Nanobody substitutions at the helix and strand surface of a DUF1330 protein

The surface this nanobody covers on its target, a DUF1330 domain-containing protein from Rhodobacterales, is a helical stretch and the strands beside it. Leucines, a valine and a methionine make much of it hydrophobic, with acidic side chains along the helix and arginines on the strands. All structures and binding outcomes described here are computed predictions, and none has been measured.

Target sequence: MAVTVLALTTLHPGGDAALQTYLDVVGPLMESAGARLVSRHAVARVLAGDGPARYVSLVSYPSEAAVREVFESPAYLALSSVKAAAFSHYEVSLLDRMV

Starting nanobody: EVQLVESGGGLVQPGGSLRLSCTTSTSGLFIDVMGWYRQAPGKQRELVASISRDRSTNYADSMKGRFTISRDNARNTVFLEMNNLTTEDTAVYYCNARILFGDRIIFDYWGQGTQVTVSS

A model of the two together, with the target as the first chain:
């Protein structure tokens, strides 16, 4: 059963090299797991509350197991410092579909 | 690392047609824009056509009506259909892929090029 992952990100100023490293690692992992970009949005204006981040991305995976293949992999788990250098805000969540 | 492999170039007579293709080694997940550029000897590289993920297209004015760009996201492939070719179309054609964040180009990848020669 396909599942959706929400990514909330803001790029770190001057973090382009770290972002390249992040994408070079994560891109093949997501491709191998069957991930597909559903949509990507920039936050145009916060209408209420504090706002989530600068960018909102939805990514589909064929199963929850496919999500774990990416986010529990040794290669992904090794990216902590790279993520901190690339992103000033980084949150990734597995979503459940509500009726 | 993104790698781009072009094919479909070659020798063709004036008035003829060619179809170029370019395949990326990476899924379309991060690639926002793909395109074709060309460079004739002694000239600057110029845009021929580009296509975004949502299949919006952009053509150089001189290519409108003769060339068609299309994209197969499932196979990570971009195509350029070139019709009614003239000797002025002789050039090396380069595939391009870009990763954008907002309006900023984060990464810009180029193929090695494929030769198109239009002569009698």

Numbering runs sequentially along each chain and follows no antibody scheme. In the binder's CDR1, Ser27 lies against target Glu31, Leu29 against Met30 and Arg36, and Phe30 against Leu23, Val26, Gly27 and Met30, while Asp32 forms a salt bridge with target Arg40. In CDR3, Phe101 meets target Leu11 and Tyr55, Arg104 pairs with Asp16, Ile106 touches Leu11, Phe107 covers Leu19, Gln20 and Leu23, and Tyr109 hydrogen bonds to Gln20. Every substitution is in the binder, and each mutant is built on and compared with the current lead, initially this starting design.

Ser27→Arg/Leu29→Trp is expected to hurt binding. Both substitutions add bulk, where serine meets target Glu31 and leucine meets target Met30 and Arg36. Arginine could in principle pair with the glutamate, but the mutant cannot be placed reliably on the target, so crowding is only a possible explanation.

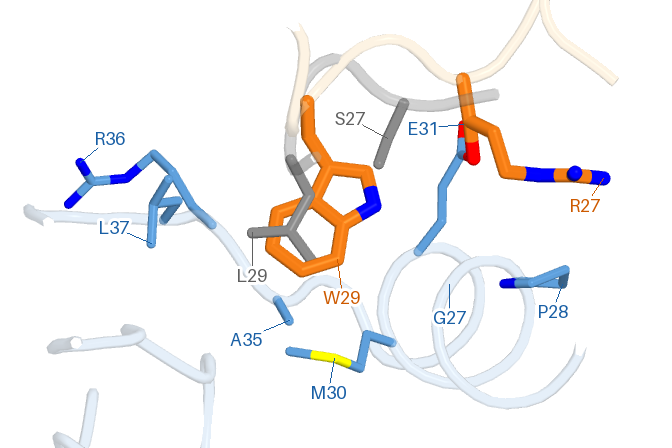
Ser27→Arg/Leu29→Trp near target Met30, Glu31 and Arg36, with old side chains in gray, new ones in orange and target residues in blue. These views use one predicted model apiece and draw its polar contacts as dashes; some don't hold up in repeat predictions, and the text doesn't count them.

Leu29→Val/Phe30→Ile is also expected to hurt. The side chains stay hydrophobic but become smaller and branch nearer the backbone. With no dependable pose, we can only infer that they cover the target patch from Leu23 to Met30 less well.

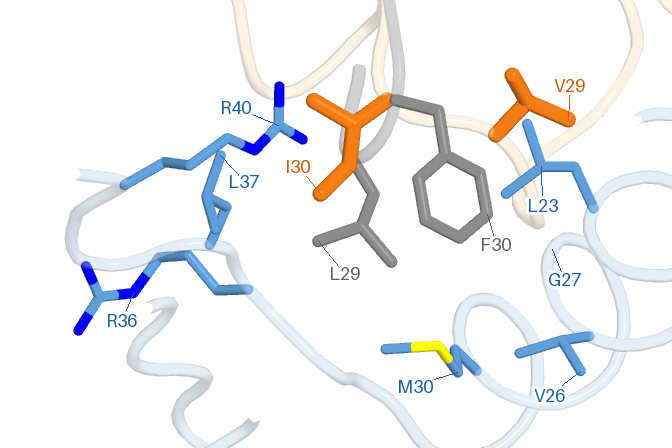
Leu29→Val/Phe30→Ile laid onto the earlier design's pose, near target Leu23, Val26, Met30 and Arg36.

With Gly102→Pro/Phe107→Leu, predicted binding suffers. Proline restricts a flexible position that grazes target Tyr55, and leucine takes an aromatic face away from target Leu19, Gln20 and Leu23. Either could matter, and the new contacts are too uncertain to tell.

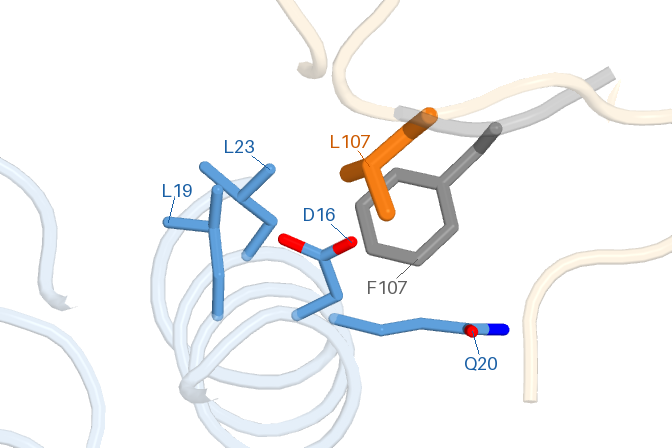
Phe107→Leu beside target Asp16, Leu19, Gln20 and Leu23.

Phe101→Ile/Arg104→His/Phe107→Asn is expected to be harmful. CDR3 gives up two rings that rest on target leucines, and a mostly neutral histidine is a poor substitute in the salt bridge to target Asp16. These are plausible costs, though no reliable binding geometry emerges.

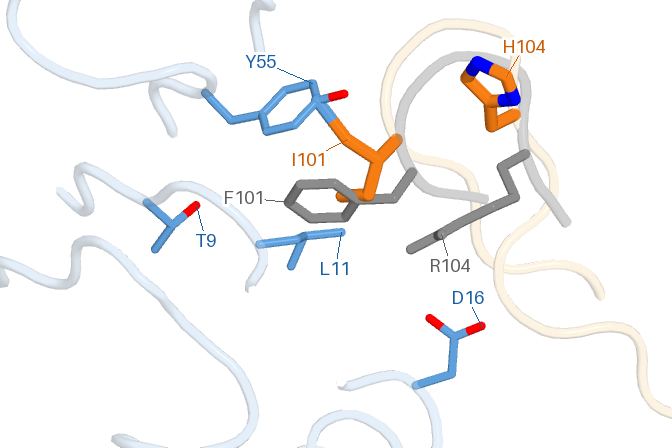
Phe101→Ile/Arg104→His with target Thr9, Leu11, Asp16 and Tyr55.

At the same positions, Phe101→Leu/Arg104→Trp/Phe107→Lys is expected to hurt as well. Tryptophan cannot supply the charge that pairs with target Asp16, leucine offers target Leu11 and Tyr55 less surface, and lysine brings a charge to the site over target Leu19 and Leu23. The pose is again uncertain, so this reading rests on the old contacts.

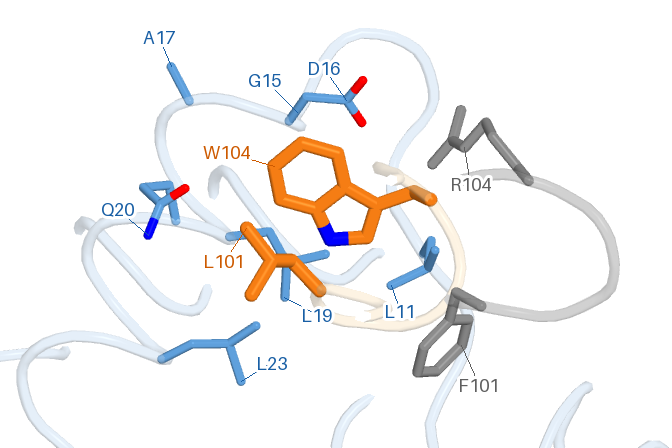
Phe101→Leu/Arg104→Trp superimposed on the earlier design's pose, near target Leu11, Asp16 and Leu19.

Ser27→Phe/Gly102→Thr/Arg104→Pro lowers predicted binding. A large ring replaces the serine beside target Glu31, the arginine partner of target Asp16 disappears, and threonine and proline both limit the shapes CDR3 can take. Without a trustworthy complex, the effects cannot be separated.

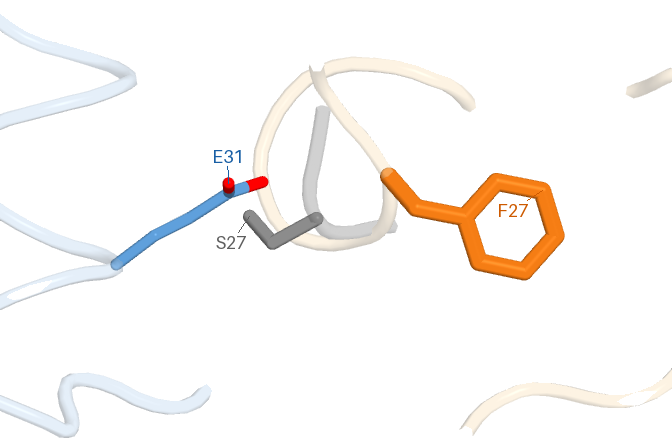
Ser27→Phe next to target Glu31.

Leu29→Ile/Phe30→Trp/Ile105→Ala is expected to help, and this mutant becomes the current lead. Binder Trp30 keeps the phenylalanine's contacts with target Leu23, Val26, Gly27 and Met30, and its indole NH adds a hydrogen bond to the Leu23 backbone. Binder Ile29 stays on Met30 and trades target Arg36 for Gly27 and Ala35. Ala105 brushes target Leu11, where the isoleucine had no lasting contact, and binder Phe101 now reaches target Leu19. A ring that both packs and donates a hydrogen bond is an attractive explanation, but the three substitutions share the credit.

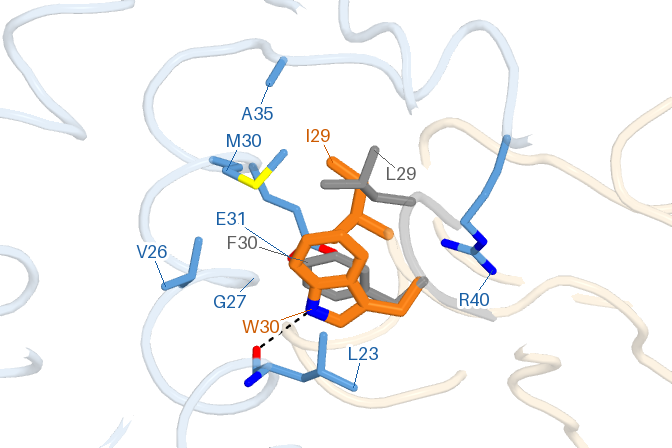
Leu29→Ile/Phe30→Trp against target Leu23, Val26, Gly27, Met30 and Ala35.

Ser27→Gly/Gly28→Phe is expected to help further and is carried forward. Beforehand, both positions only skim the target around Glu31. Now each hydrogen bonds to that glutamate through its backbone, and the Phe28 ring also lies against it. Moving the glycine may let the loop turn its amides toward the carboxylate. The gain comes despite binder Glu1 approaching the similarly charged target Asp24.

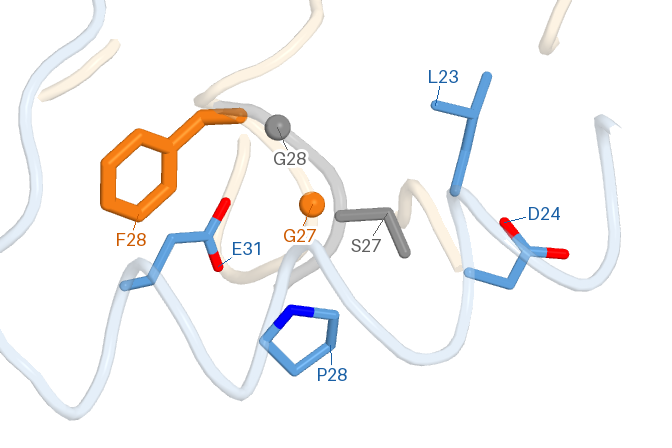
Ser27→Gly/Gly28→Phe with target Asp24, Pro28 and Glu31.

Trp30→Met/Phe107→Asn is expected to hurt badly. In the current lead both rings touch target Leu23, and between them they cover the helix from Asp16 to Met30. Methionine cannot donate the indole's hydrogen bond, and asparagine is small and polar. The mutant has no convincing pose, perhaps because both loops lose hydrophobic support at once.

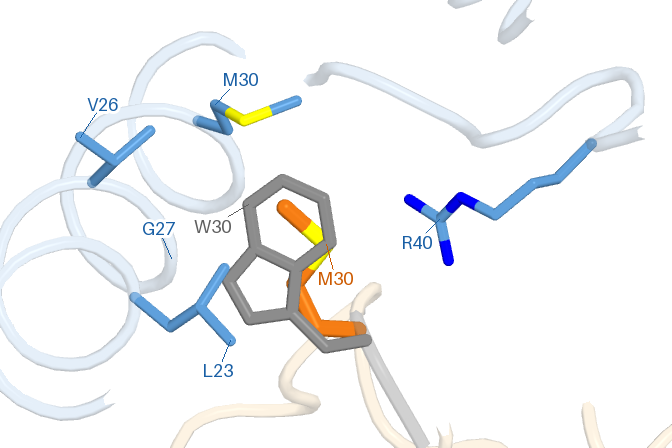
Trp30→Met beside target Leu23, Val26, Gly27 and Met30.

Phe28→Gly/Ile29→Leu/Trp30→Phe, which restores three starting residues, is expected to hurt. Backbone hydrogen bonds from binder positions 28 and 29 to target Glu31 survive, but the ring packing on Glu31 and the hydrogen bond to target Leu23 go. Leu29 touches target Arg36 and leaves Gly27 and Ala35. The side chains therefore seem to contribute beyond what the backbone bonds provide.

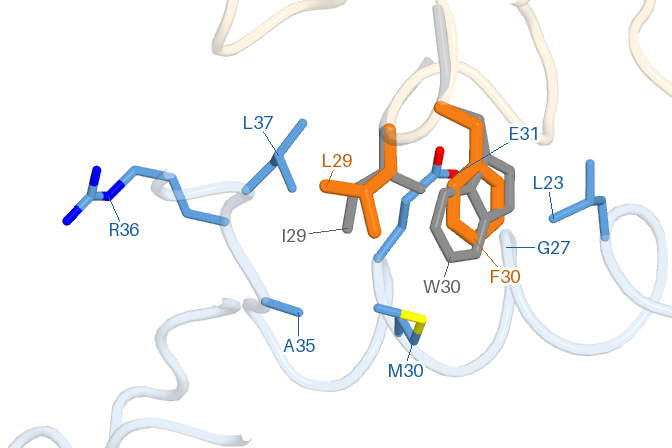
Ile29→Leu/Trp30→Phe near target Leu23, Met30, Glu31 and Arg36.

For Phe28→Lys/Asp103→Glu/Tyr109→Leu, the expected harm is large. The binder loses the ring on target Glu31 and the hydroxyl that bonds to target Gln20 and Asp24, whereas its Asp103 has no stable contact to lose. The aromatic losses are the likelier causes, but the mutant's placement is too doubtful to confirm that.

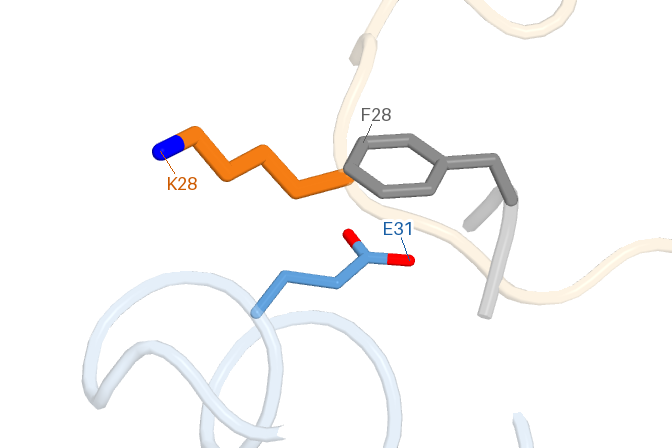
Phe28→Lys laid onto the earlier design's pose, beside target Glu31.

Thr26→Pro/Ile106→Met is expected to hurt severely. Thr26 only brushes target Pro28 and Glu31, and Ile106 rests on target Leu19, modest contacts that do not explain so large a loss. Proline might distort the approach to Glu31, though there is no reliable pose in which to check.

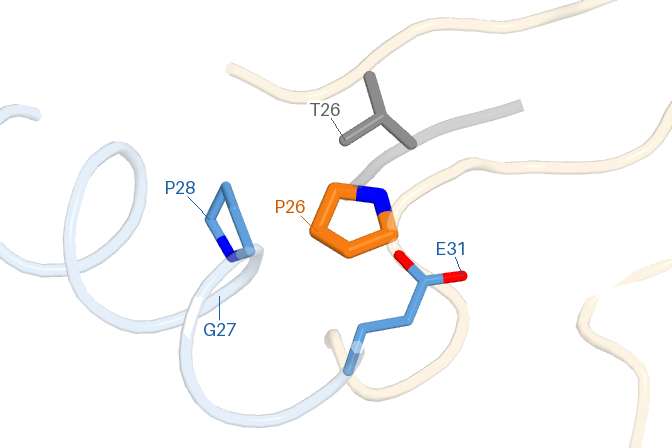
Thr26→Pro near target Gly27, Pro28 and Glu31.

Asp32→Asn/Tyr109→Lys brings a steep fall in predicted binding. Lys109 forms a salt bridge with target Asp24, replacing the tyrosine's hydrogen bonds to Gln20 and Asp24. Neutral Asn32 loses the bridge to target Arg40, and binder Phe28 and Ile29 lose their packing on target Glu31 and Gly27, respectively. The new ion pair apparently cannot make up for all this.

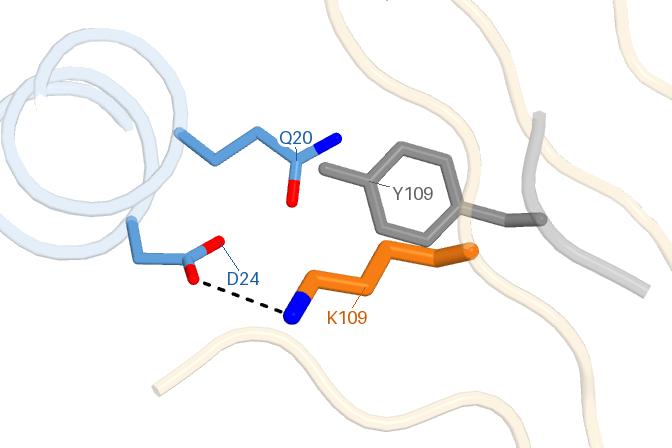
Tyr109→Lys with target Gln20 and Asp24.

Thr26→Asn/Gly27→Ile/Asp32→Asn is expected to hurt. Asn26 gains packing on target Pro28 and a backbone hydrogen bond to Glu31, and Ile27 keeps its own backbone bond, so that bond does not require glycine. However, Asn32 again lets go of target Arg40, and binder Phe28 no longer lies against Glu31. Those losses may outweigh the gains, although the change at position 32 is not tested alone.

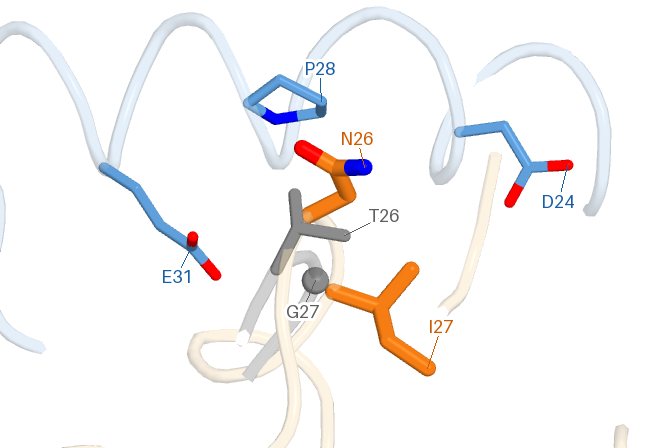
Thr26→Asn/Gly27→Ile beside target Asp24, Pro28 and Glu31.

Gly27→Trp/Arg53→Lys is expected to do considerable harm. Lys53 makes no lasting contact, which ends a close approach between binder Arg53 and target Arg40 and should ease repulsion. But binder positions 27 and 28 lose their backbone bonds to target Glu31, Phe28 loses its packing there, and Ile29 leaves target Gly27. The bulky tryptophan probably displaces this stretch of CDR1.

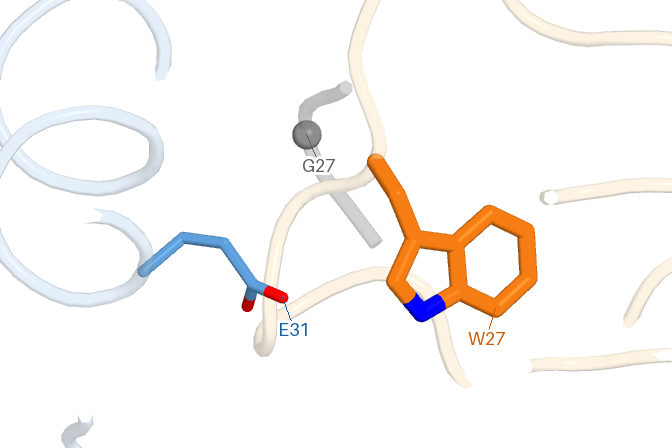
Gly27→Trp next to target Glu31.

Phe28→Gly/Ile29→Leu is expected to hurt greatly. The backbone bonds to target Glu31 persist, but the ring is gone and Leu29 trades target Gly27 and Ala35 for Arg36. Binder Trp30, though unchanged, loses its hydrogen bond to target Leu23 and its contact with Val26. The same pair of substitutions costs less with phenylalanine at binder position 30, which suggests that tryptophan pays off only when its neighbours position it.

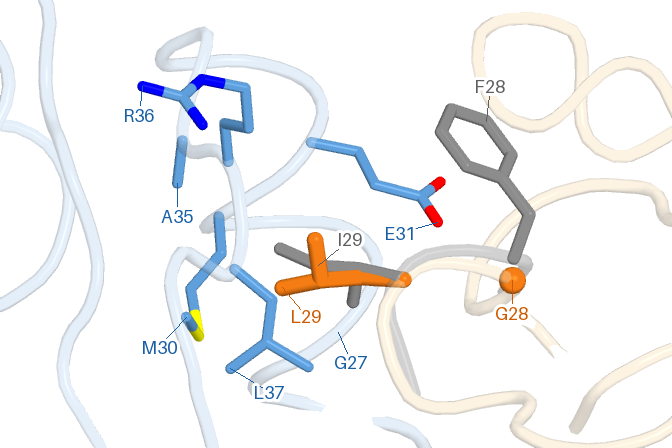
Phe28→Gly/Ile29→Leu near target Gly27, Met30, Glu31, Ala35 and Arg36.

Leu100→Asp/Phe101→Ile is expected to hurt. Asp100 forms no bridge to target Arg40, which the leucine grazes. Ile101 touches target Leu19 and Leu23 and bonds to Arg40 through its backbone, but gives up the phenylalanine's contacts with Leu11 and Tyr55. Binder Asp103 gains a salt bridge to target Arg54 and a backbone bond to Tyr55, while Phe28 and Trp30 lose part of their hold on the helix. The new polar contacts seem insufficient to offset these losses.

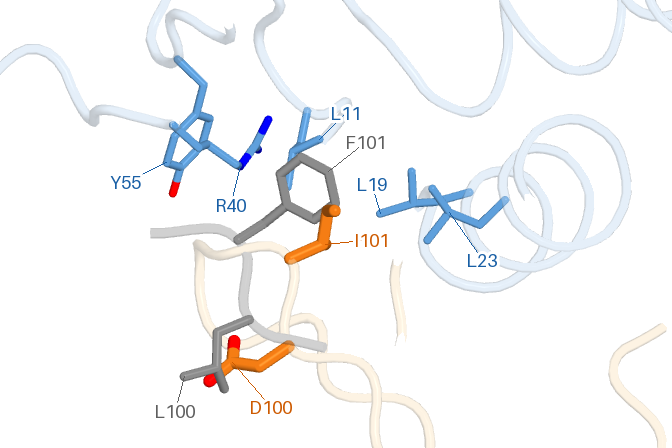
Leu100→Asp/Phe101→Ile among target Leu11, Leu19, Leu23, Arg40 and Tyr55.

With Ile29→Arg/Leu100→Asp, predicted binding drops sharply. Binder Ile29 occupies a largely nonpolar site on target Gly27, Met30 and Ala35, near Arg36, where a long positive side chain would plausibly fit poorly. The complex is not modelled with confidence, and Asp100 may share the blame.

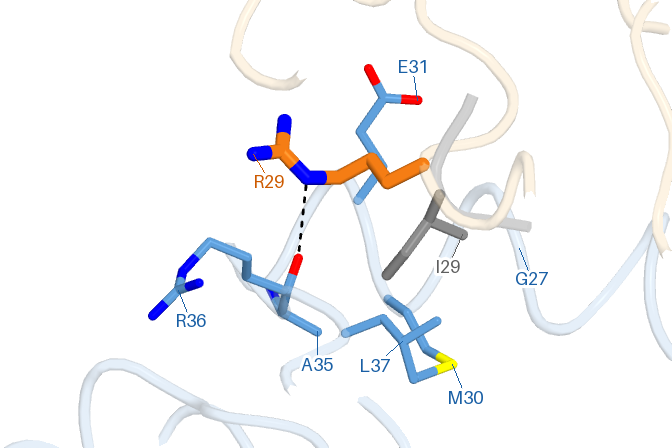
Ile29→Arg with target Gly27, Met30, Glu31, Ala35 and Arg36.

Leu100→Ile/Phe101→Trp is expected to help greatly and becomes the current lead. Ile100, like the leucine, only grazes target Arg40. Trp101 keeps contact with target Leu11, Leu19 and Arg40, leaves Tyr55, and extends to Thr9, Leu23 and Phe87, while its backbone hydrogen bond moves from Tyr55 to Arg40. Binder Ile29 adds target Arg36, Trp30 adds target Leu37, and binder Arg53 is no longer close to Arg40. The larger ring probably fills the space between helix and strands more completely, though Ile100 may help to orient it.

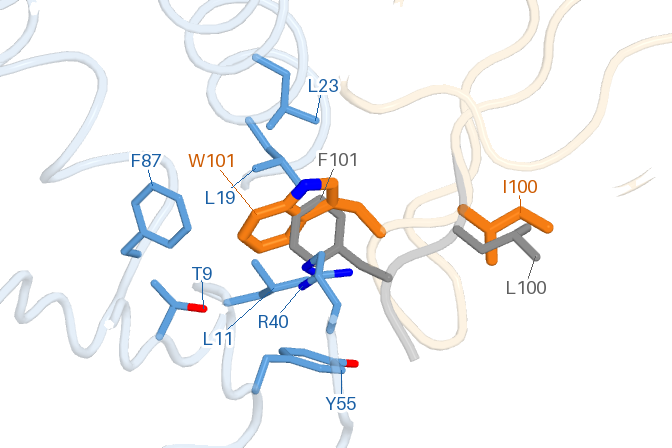
Leu100→Ile/Phe101→Trp among target Thr9, Leu11, Leu19, Leu23, Arg40 and Phe87.

This mutant is the best design overall, with a confidently modelled interface and predicted binding far better than at the start. It carries Ser27→Gly/Gly28→Phe/Leu29→Ile/Phe30→Trp/Leu100→Ile/Phe101→Trp/Ile105→Ala.

Final nanobody: EVQLVESGGGLVQPGGSLRLSCTTSTGFIWIDVMGWYRQAPGKQRELVASISRDRSTNYADSMKGRFTISRDNARNTVFLEMNNLTTEDTAVYYCNARIIWGDRAIFDYWGQGTQVTVSS

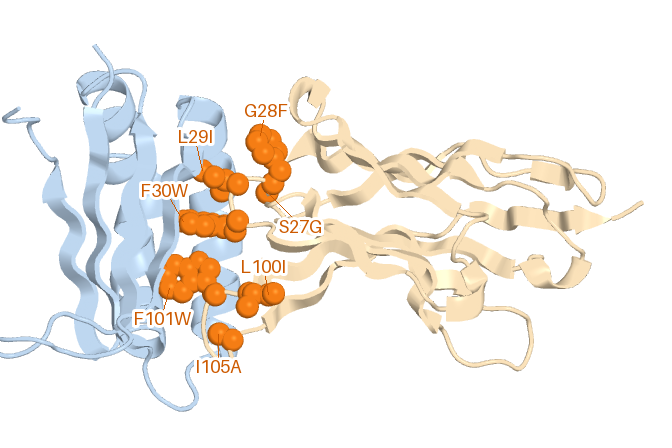
The whole final complex, with the target in pale blue, the binder in pale orange and side chains that differ from the start as orange spheres.

Against this target, the predictions favor large aromatic side chains gathered around its Leu23: binder Trp30 on the helix with a hydrogen bond to the target backbone, Trp101 between helix and strands, and Phe107 over target Leu19 and Gln20. They also favor a CDR1 whose backbone bonds to target Glu31, with glycine at binder position 27, phenylalanine at 28 and isoleucine at 29. These residues are best treated as cooperating groups, since no substitution is tested alone. Among the polar contacts, binder Tyr109 bonds to target Gln20 and Asp24, and binder Asp103 pairs with target Arg54. Keeping binder Asp32 looks prudent, although its bridge to target Arg40 is not among the final contacts.

The predictions disfavor mutants that shrink the binder's aromatics or replace them with polar residues, put a charge at position 29 or 100, add bulk at 27, or bring proline into the contacting loops. In these models, a new salt bridge does not compensate when the packing around it is lost.